User: The target is an SH3b domain-containing protein from Streptomyces termitum.

Target sequence: MAVKYYPVAPGYRLNVRSGPGTHYPVVRVLAEGATVPVHCQKPGEWVTGPYGTSCVWDSIGAGQYVSDSYVRTGSDGYVAPRCA

Starting nanobody, numbered sequentially along the chain: EVQLVESGGGQVETGGSLRLSCQASGSISSIDVMAWFRQRPGKEREFVATIFSSTGSTTYGSSVKGRFTISRDNAKSTVYLQMNSLKPEDTAVYYCYALDERGTSWGQGTQVTVSS

A model of the two together, with the target as the first chain:
């Protein structure tokens, strides 16, 4: 089953962290206009972004997390399986 | 589906205390996070406090840190918000929030009014 891709909010560069919170190191930065594969989602630090305040974090690869508050999923809950 | 019912709101003078309760019912075994939000007059709903089910850890909004404490009843799926040193700026409708595997749930809200 193919992983769904979702756009990052227009006009934002987005930090990718090694874990589900802003206290985890930034491992890369996504350019404006990026889309991300949302493999799984889990709760983490509450972040306020353009789509509201959310504790949901998206795993976009091994050791790579972004706050769902910057990702246009069309939902304030889970749109992918919860991370193991 | 998770249903959330808030209680404990009311009117209190500046410097006073209130304790809010939020009872979760229904499909509560999958709740990942419970939290409190508030909506002050003329403002958007804002984060107040959260407790994570797996770790029991808590975090707070900057305007309430040190004054408010979120906690959870060991025997029930109830979370509390102990609000101390209340200020007129804390006047708001307080909403309980839950995140579970099926999505998010919100309570109907309870009014807190802090008079000067």
């Amino acid at each position: 089953m193919a992983v769904k891709y979702y756009p990052v909010a227009p006009g934002y560069r987005l930090n990718v962290r090694s874990g589900p919170g802003t206290h985890y190191p930034v491992v890369r930065v996504l350019a404006e206009g990026a889309t991300v594969p949302v493999h799984c989602q889990k709760p983490g630090e509450w972040v306020t972004g353009p789509y509201g305040t959310s504790c949901v974090w998206d795993s976009i690869g091994a050791g790579q997390y972004v706050s769902d508050s910057y990702v246009r999923t069309g939902s304030d809950g889970y749109v992918a399986p919860r991370c193991a | 589906e998770v249903q959330l019912v808030e209680s404990g709101g009311g009117q209190v003078e500046t410097g006073g205390s209130l304790r809010l309760s939020c009872q979760a019912s229904g499909s509560i075994s999958s709740i990942d996070v419970m939290a409190w939000f508030r909506q002050r007059p003329g403002k958007e709903r804002e984060f107040v406090a959260t407790i994570f089910s797996s770790t029991g850890s808590t975090t707070y909004g900057s305007s309430v840190k040190g004054r408010f404490t979120i906690s959870r009843d060991n025997a029930k799926s109830t979370v509390y918000l102990q609000m101390n040193s209340l200020k007129p700026e804390d006047t708001a409708v307080y909403y309980c929030y839950a995140l579970d595997e099926r999505g998010t749930s919100w309570g109907q809200g309870t009014q807190v009014t802090v008079s000067s």

All structures and outcomes here are computed predictions, with no binding measured.

What happens with Leu99Glu and Glu101Thr together in the binder's CDR3?

Model: This candidate is a far poorer predicted binder than the starting design. Originally, binder Leu99 rests against target Val56 and Tyr78, while binder Glu101 forms a salt bridge with target Arg82. The candidate cannot be placed reliably on the target, so its new contacts are unknown. Putting a charge in a hydrophobic spot and removing the acid beside Arg82 could both be costly, but their effects cannot be separated.

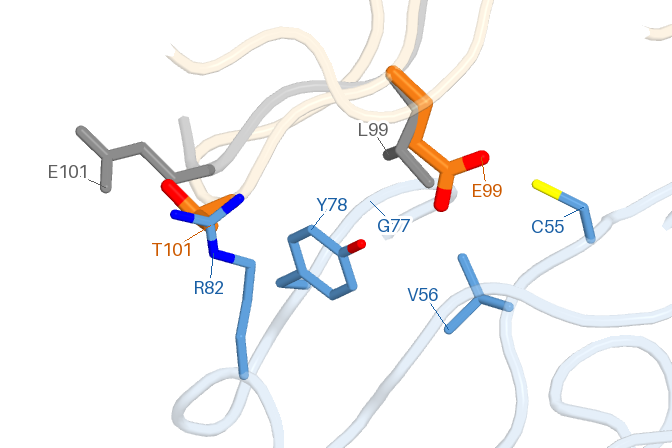
Leu99Glu and Glu101Thr are overlaid on the earlier pose, with old side chains gray, new ones orange, and target residues including Val56, Tyr78 and Arg82 blue. In every panel, a dashed line is a polar contact in that particular model; a bond that most other predictions lack is treated as absent in the text.

User: What about Met34Val in CDR1 with Thr104Val in CDR3?

Model: The pair gives a better predicted binder and becomes the best design so far. Binder position 34 has no consistent target contact with either side chain. Binder Thr104 lies against target Asp76 and hydrogen-bonds to it; valine, similar in shape but lacking the hydroxyl, keeps only the packing. A backbone hydrogen bond from binder Ser30 to target Arg82 also disappears. These contacts do not explain the gain, and neither swap can take the credit alone.

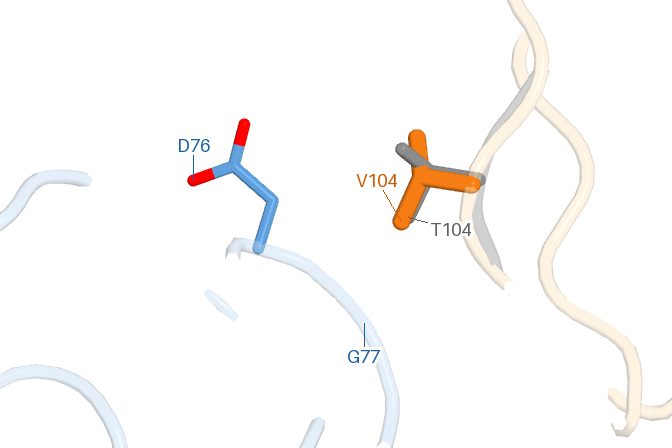
Thr104Val is shown beside target Asp76 and Gly77.

User: With those swaps carried forward, how does Leu99Ile do?

Model: It makes a much poorer predicted binder. Leucine fits against target Val56 and Tyr78, whereas the isoleucine candidate has no dependable bound arrangement. The two side chains are equal in size and both hydrophobic, but isoleucine branches closer to the backbone, which suggests that shape matters here.

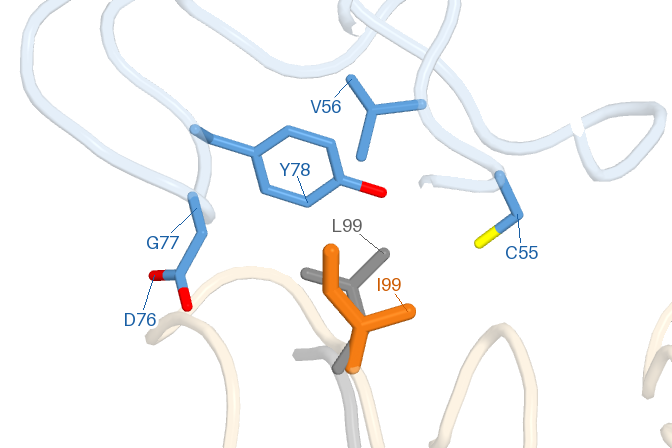
Leu99Ile is shown with target Cys55, Val56, Asp76, Gly77 and Tyr78.

User: And Thr59Tyr, in CDR2?

Model: The result is a poorer predicted binder than the best design so far, so threonine stays. Binder Thr59 only grazes target Trp46, and tyrosine makes no lasting contact with the target. The larger ring gains no partner, though so small a change in contacts does not clearly account for the decline.

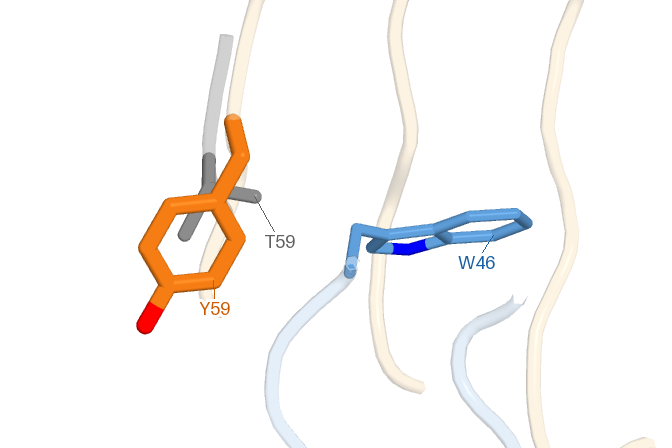
Thr59Tyr appears alongside target Trp46.

User: What does Phe52Tyr do in the same loop?

Model: It yields a better predicted binder, which is now the best design so far. Binder Phe52 lies against target Pro43 and Gly44. Tyrosine preserves that packing and adds a hydrogen bond to the backbone of Gly44. Glycine has no side chain to shield its backbone, so a ring tipped with a hydroxyl plausibly suits this loop of the target.

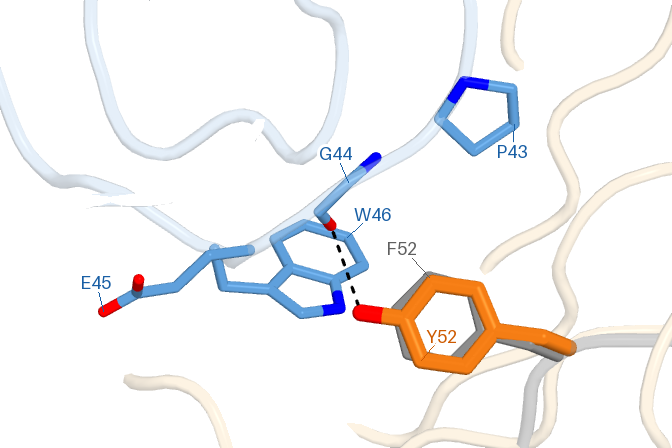
Phe52Tyr is shown with target Pro43, Gly44, Glu45 and Trp46.

User: From there, what comes of Asp32Tyr in CDR1 combined with Tyr52Val?

Model: That combination is a far poorer predicted binder and is set aside. Binder Asp32 touches target Pro43 and Tyr78, hydrogen-bonds to Tyr78 and pairs its charge with target Arg82. Tyrosine cannot supply that charge, and valine at binder position 52 lacks the ring and hydroxyl that suit target Pro43 and Gly44. No trustworthy placement emerges for the candidate, and either swap or both could be responsible.

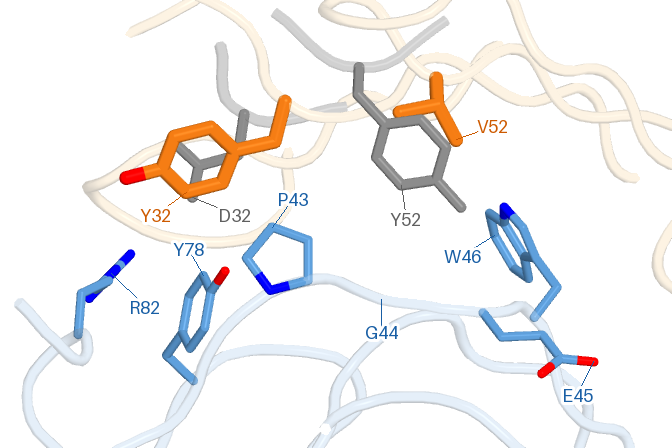
Asp32Tyr and Tyr52Val are drawn with target residues including Pro43, Gly44, Tyr78 and Arg82.

User: How does Ser54Ala in CDR2 compare?

Model: Predicted binding is about the same, and the best design so far keeps its serine. Neither side chain at binder position 54 stays in contact with the target, so removing the hydroxyl appears to cost nothing at the interface.

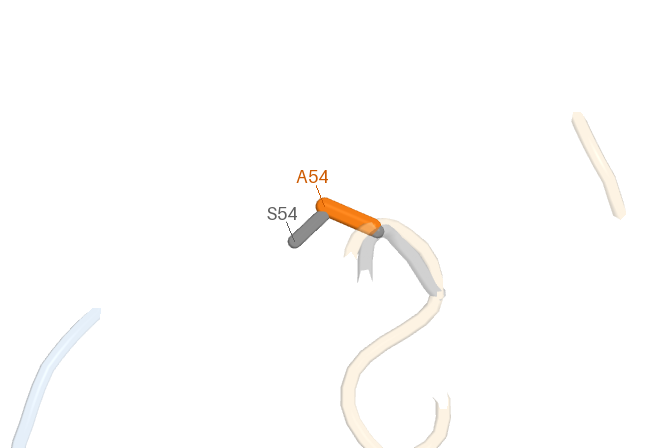
Ser54Ala is shown with no target residue close enough to draw.

User: What about Tyr97Trp and Glu101Ser, both in CDR3?

Model: Together they make a poorer predicted binder, and neither is kept. Binder Tyr97 sits against target Trp46, and the larger tryptophan retains that contact while also reaching target Cys55. Meanwhile, binder Ser101 only brushes target Tyr78 and Arg82, where glutamate forms a salt bridge with Arg82. Losing the charge pair may outweigh the added packing, although the tryptophan could itself be unfavorable.

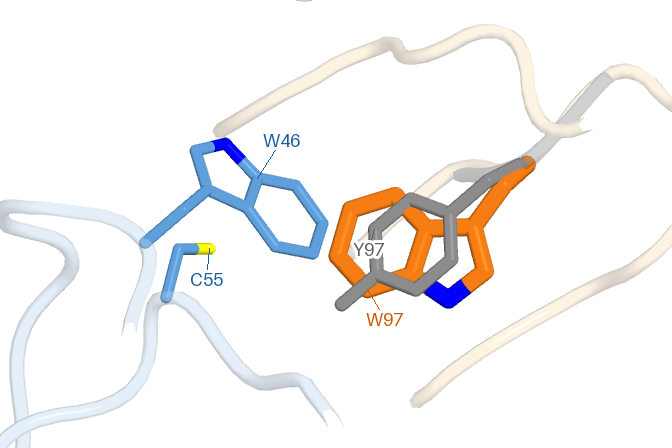
Tyr97Trp is shown next to target Trp46 and Cys55.

User: And Asp100Ile in that loop?

Model: This one is neither a better nor a poorer predicted binder to any clear degree, so Asp100 remains. Aspartate and isoleucine both just skim target Tyr78. Binder Asp32 picks up packing against target Arg82, with no evident benefit. Position 100 seems to lie at the margin of the interface, where its negative charge is dispensable.

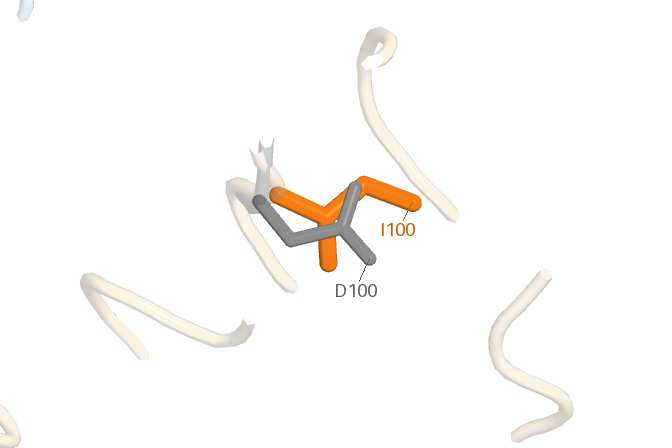
Asp100Ile appears without target residues, as none is near enough to draw.

User: What happens with Leu99Phe?

Model: A much poorer predicted binder results. Leucine's packing against target Val56 and Tyr78 gives way to a complex too uncertain to read contacts from. Phenylalanine is also hydrophobic, but its broad, rigid ring may not fit the space that leucine fills.

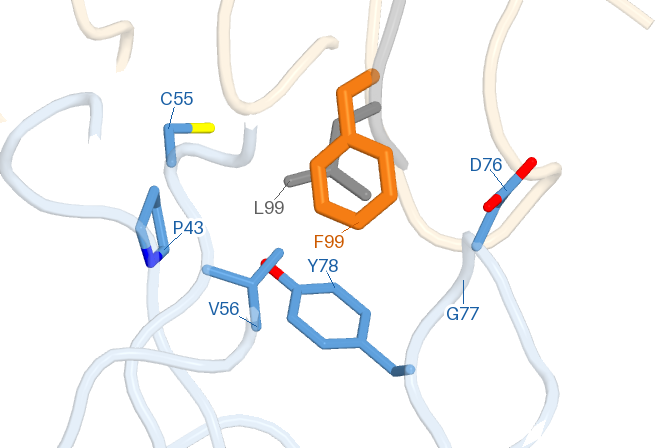
Leu99Phe is drawn among target residues including Pro43, Val56 and Tyr78.

User: How does Leu99Ile fare now that the binder carries Tyr52?

Model: Again it is a far poorer predicted binder than the best design so far. This time the contacts can be read: isoleucine still meets target Tyr78 but loses leucine's contact with target Val56. That supports the inference that leucine has the shape to span both residues, and that hydrophobicity alone is not enough.

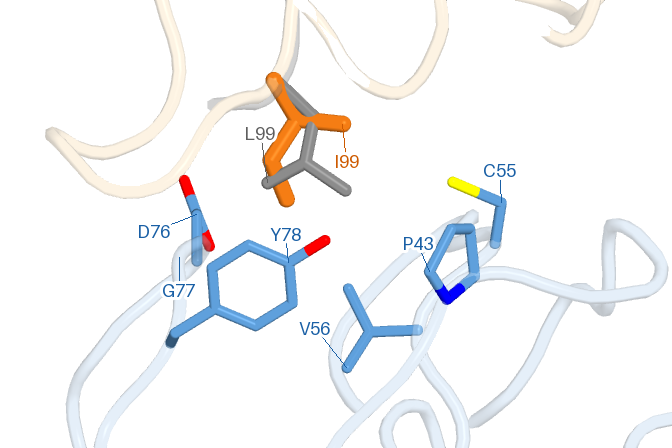
Leu99Ile is shown among target Pro43, Cys55, Val56, Asp76, Gly77 and Tyr78.

User: What is the effect of Tyr52Thr?

Model: Threonine leaves the design a far poorer predicted binder. Binder Tyr52 covers target Pro43 and Gly44 and bonds to the Gly44 backbone, while Thr52 holds no consistent contact with the target. Both have a hydroxyl, so the likely difference is the ring, which provides a packing surface and carries the hydroxyl far enough to reach.

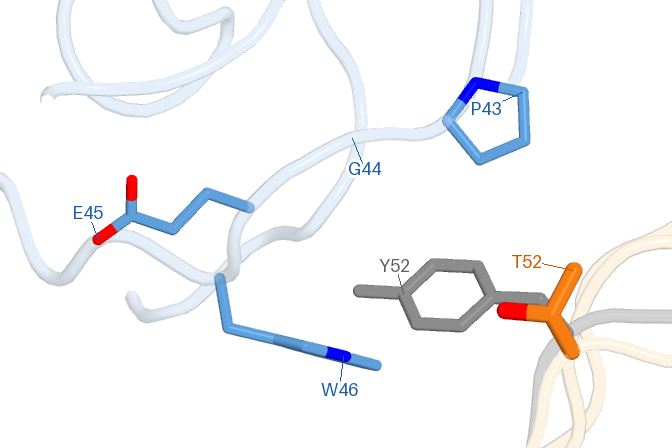
Tyr52Thr appears with target Pro43, Gly44, Glu45 and Trp46.

User: And Tyr52Trp together with Leu99Phe?

Model: The candidate is a much poorer predicted binder. It has no reliable position on the target, so nothing shows what replaces the contacts of binder Tyr52 with target Pro43 and Gly44, or of binder Leu99 with target Val56 and Tyr78. Leu99Phe is already very damaging alone, which leaves open whether tryptophan could serve at position 52.

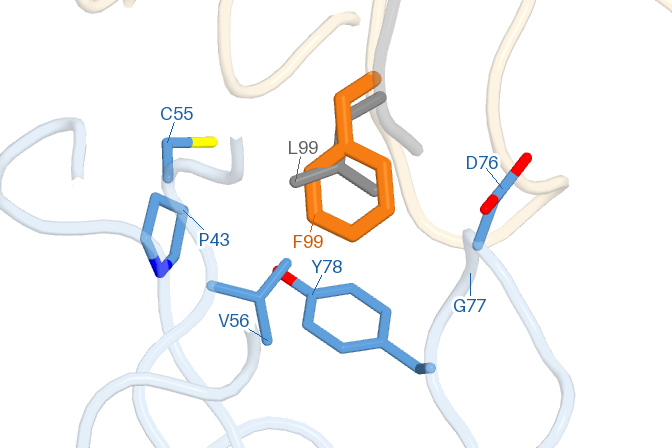
Leu99Phe is shown with target residues including Cys55, Val56 and Tyr78.

User: What do Asp100Leu and Val104Pro do as a pair?

Model: They produce a far poorer predicted binder, and both are dropped. The contacts do not reveal why: binder Leu100 grazes target Tyr78 as aspartate does, and binder Pro104 rests on target Asp76 as valine does. Proline restricts the backbone and removes its amide hydrogen, so it may disturb CDR3. The tolerance of isoleucine at position 100 points the same way, but Val104Pro is not tested alone.

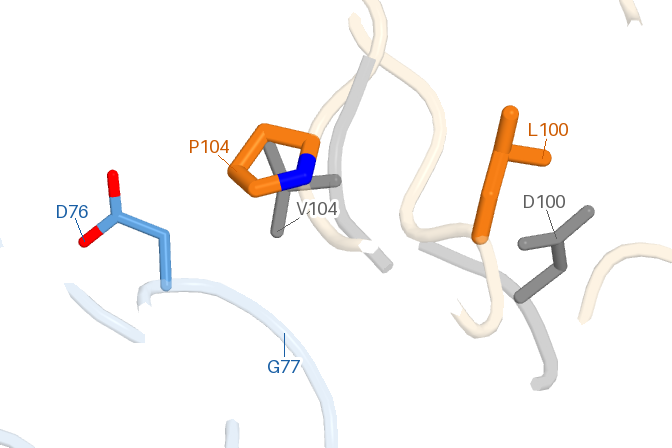
Val104Pro and Asp100Leu are drawn with target Asp76 and Gly77.

User: How about Asp100Tyr?

Model: With tyrosine there, the candidate is a better predicted binder and becomes the best design so far. Like aspartate, it makes only glancing contact with target Tyr78, so the contacts leave the gain unexplained. Removing the charge is unlikely to be the whole reason, since isoleucine does that too and leaves the outcome about unchanged.

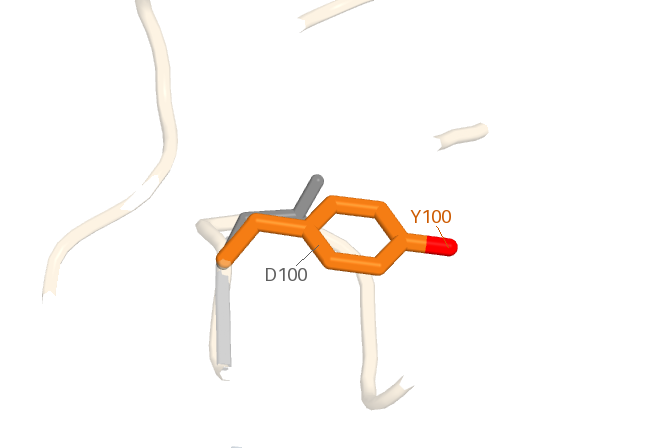
Asp100Tyr is shown with no target residue within drawing distance.

User: With Tyr100 in place, what does Val33Thr in CDR1 do?

Model: It gives a poorer predicted binder, so valine stays. Binder Val33 nestles against target Pro43, Trp46 and Cys55, whereas threonine keeps only the Cys55 contact. The swap replaces a methyl group with a hydroxyl at nearly the same size, which suggests that this patch prefers a nonpolar side chain.

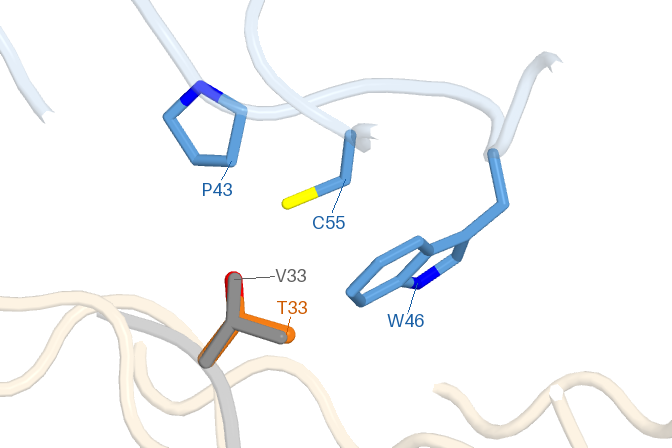
Val33Thr appears beside target Pro43, Trp46 and Cys55.

User: And Thr50Asn with Tyr52Gly in CDR2?

Model: This is a far poorer predicted binder than the best design so far. Asparagine at binder position 50 keeps the packing and hydrogen bonding that threonine has with target Trp46. Glycine at position 52 loses the packing against target Pro43 and Gly44, along with the backbone hydrogen bond. The missing ring is the likelier cause, in line with Tyr52Thr, though a contribution from Thr50Asn cannot be excluded.

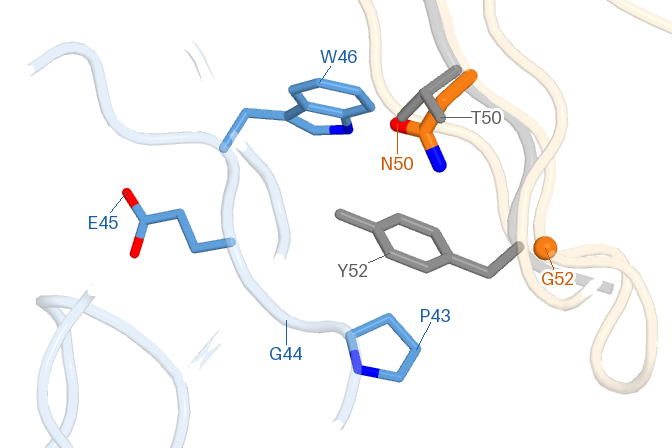
Tyr52Gly and Thr50Asn are shown with target Pro43, Gly44, Glu45 and Trp46.

User: Which design is best overall?

Model: It is the one carrying Met34Val, Phe52Tyr, Asp100Tyr and Thr104Val, a far better predicted binder than the starting nanobody, with a confidently modelled interface.

Its sequence is: EVQLVESGGGQVETGGSLRLSCQASGSISSIDVVAWFRQRPGKEREFVATIYSSTGSTTYGSSVKGRFTISRDNAKSTVYLQMNSLKPEDTAVYYCYALYERGVSWGQGTQVTVSS

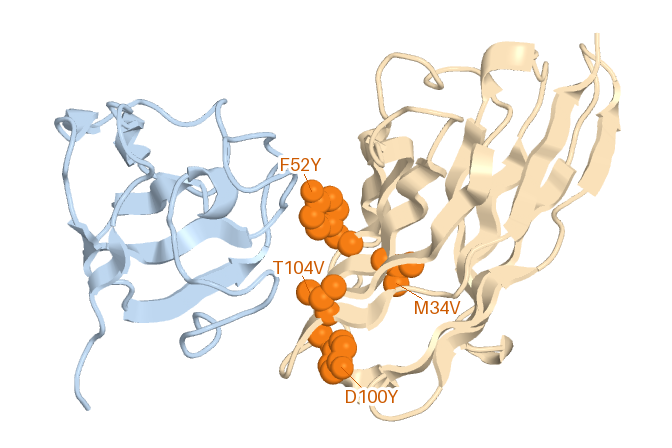
The whole final complex shows the target in pale blue, the binder in pale orange, and the side chains that differ from the start as orange spheres.

User: What does this target want from a binder?

Model: The predictions favor a largely nonpolar surface around target Trp46. Binder Val33, Ala35, Thr50 and Tyr97 provide it together with framework residues Phe37 and Phe47, and Thr50 adds a hydrogen bond. Nearby, the favored residue at binder position 52 is tyrosine, whose ring meets target Pro43 and Gly44 and whose hydroxyl can reach the Gly44 backbone. At binder position 99, leucine spans target Val56 and Tyr78, and every candidate replacing it is a far poorer predicted binder.

On the polar side, the favored design keeps binder Asp32 and Glu101 as acidic partners for target Arg82, although each is changed only alongside another swap. Asp32 also hydrogen-bonds to target Tyr78, the backbone bond between binder Ser30 and Arg82 is present again, and binder Val104 lies against target Asp76. Tyrosine is favored at binder position 100 for reasons the contacts do not show.

The predictions argue against reshaping binder Leu99, shrinking Tyr52, making Val33 polar or putting tyrosine at position 59. Less certainly, because the evidence comes from paired swaps, they also disfavor proline at binder position 104 and removing the acids that face target Arg82.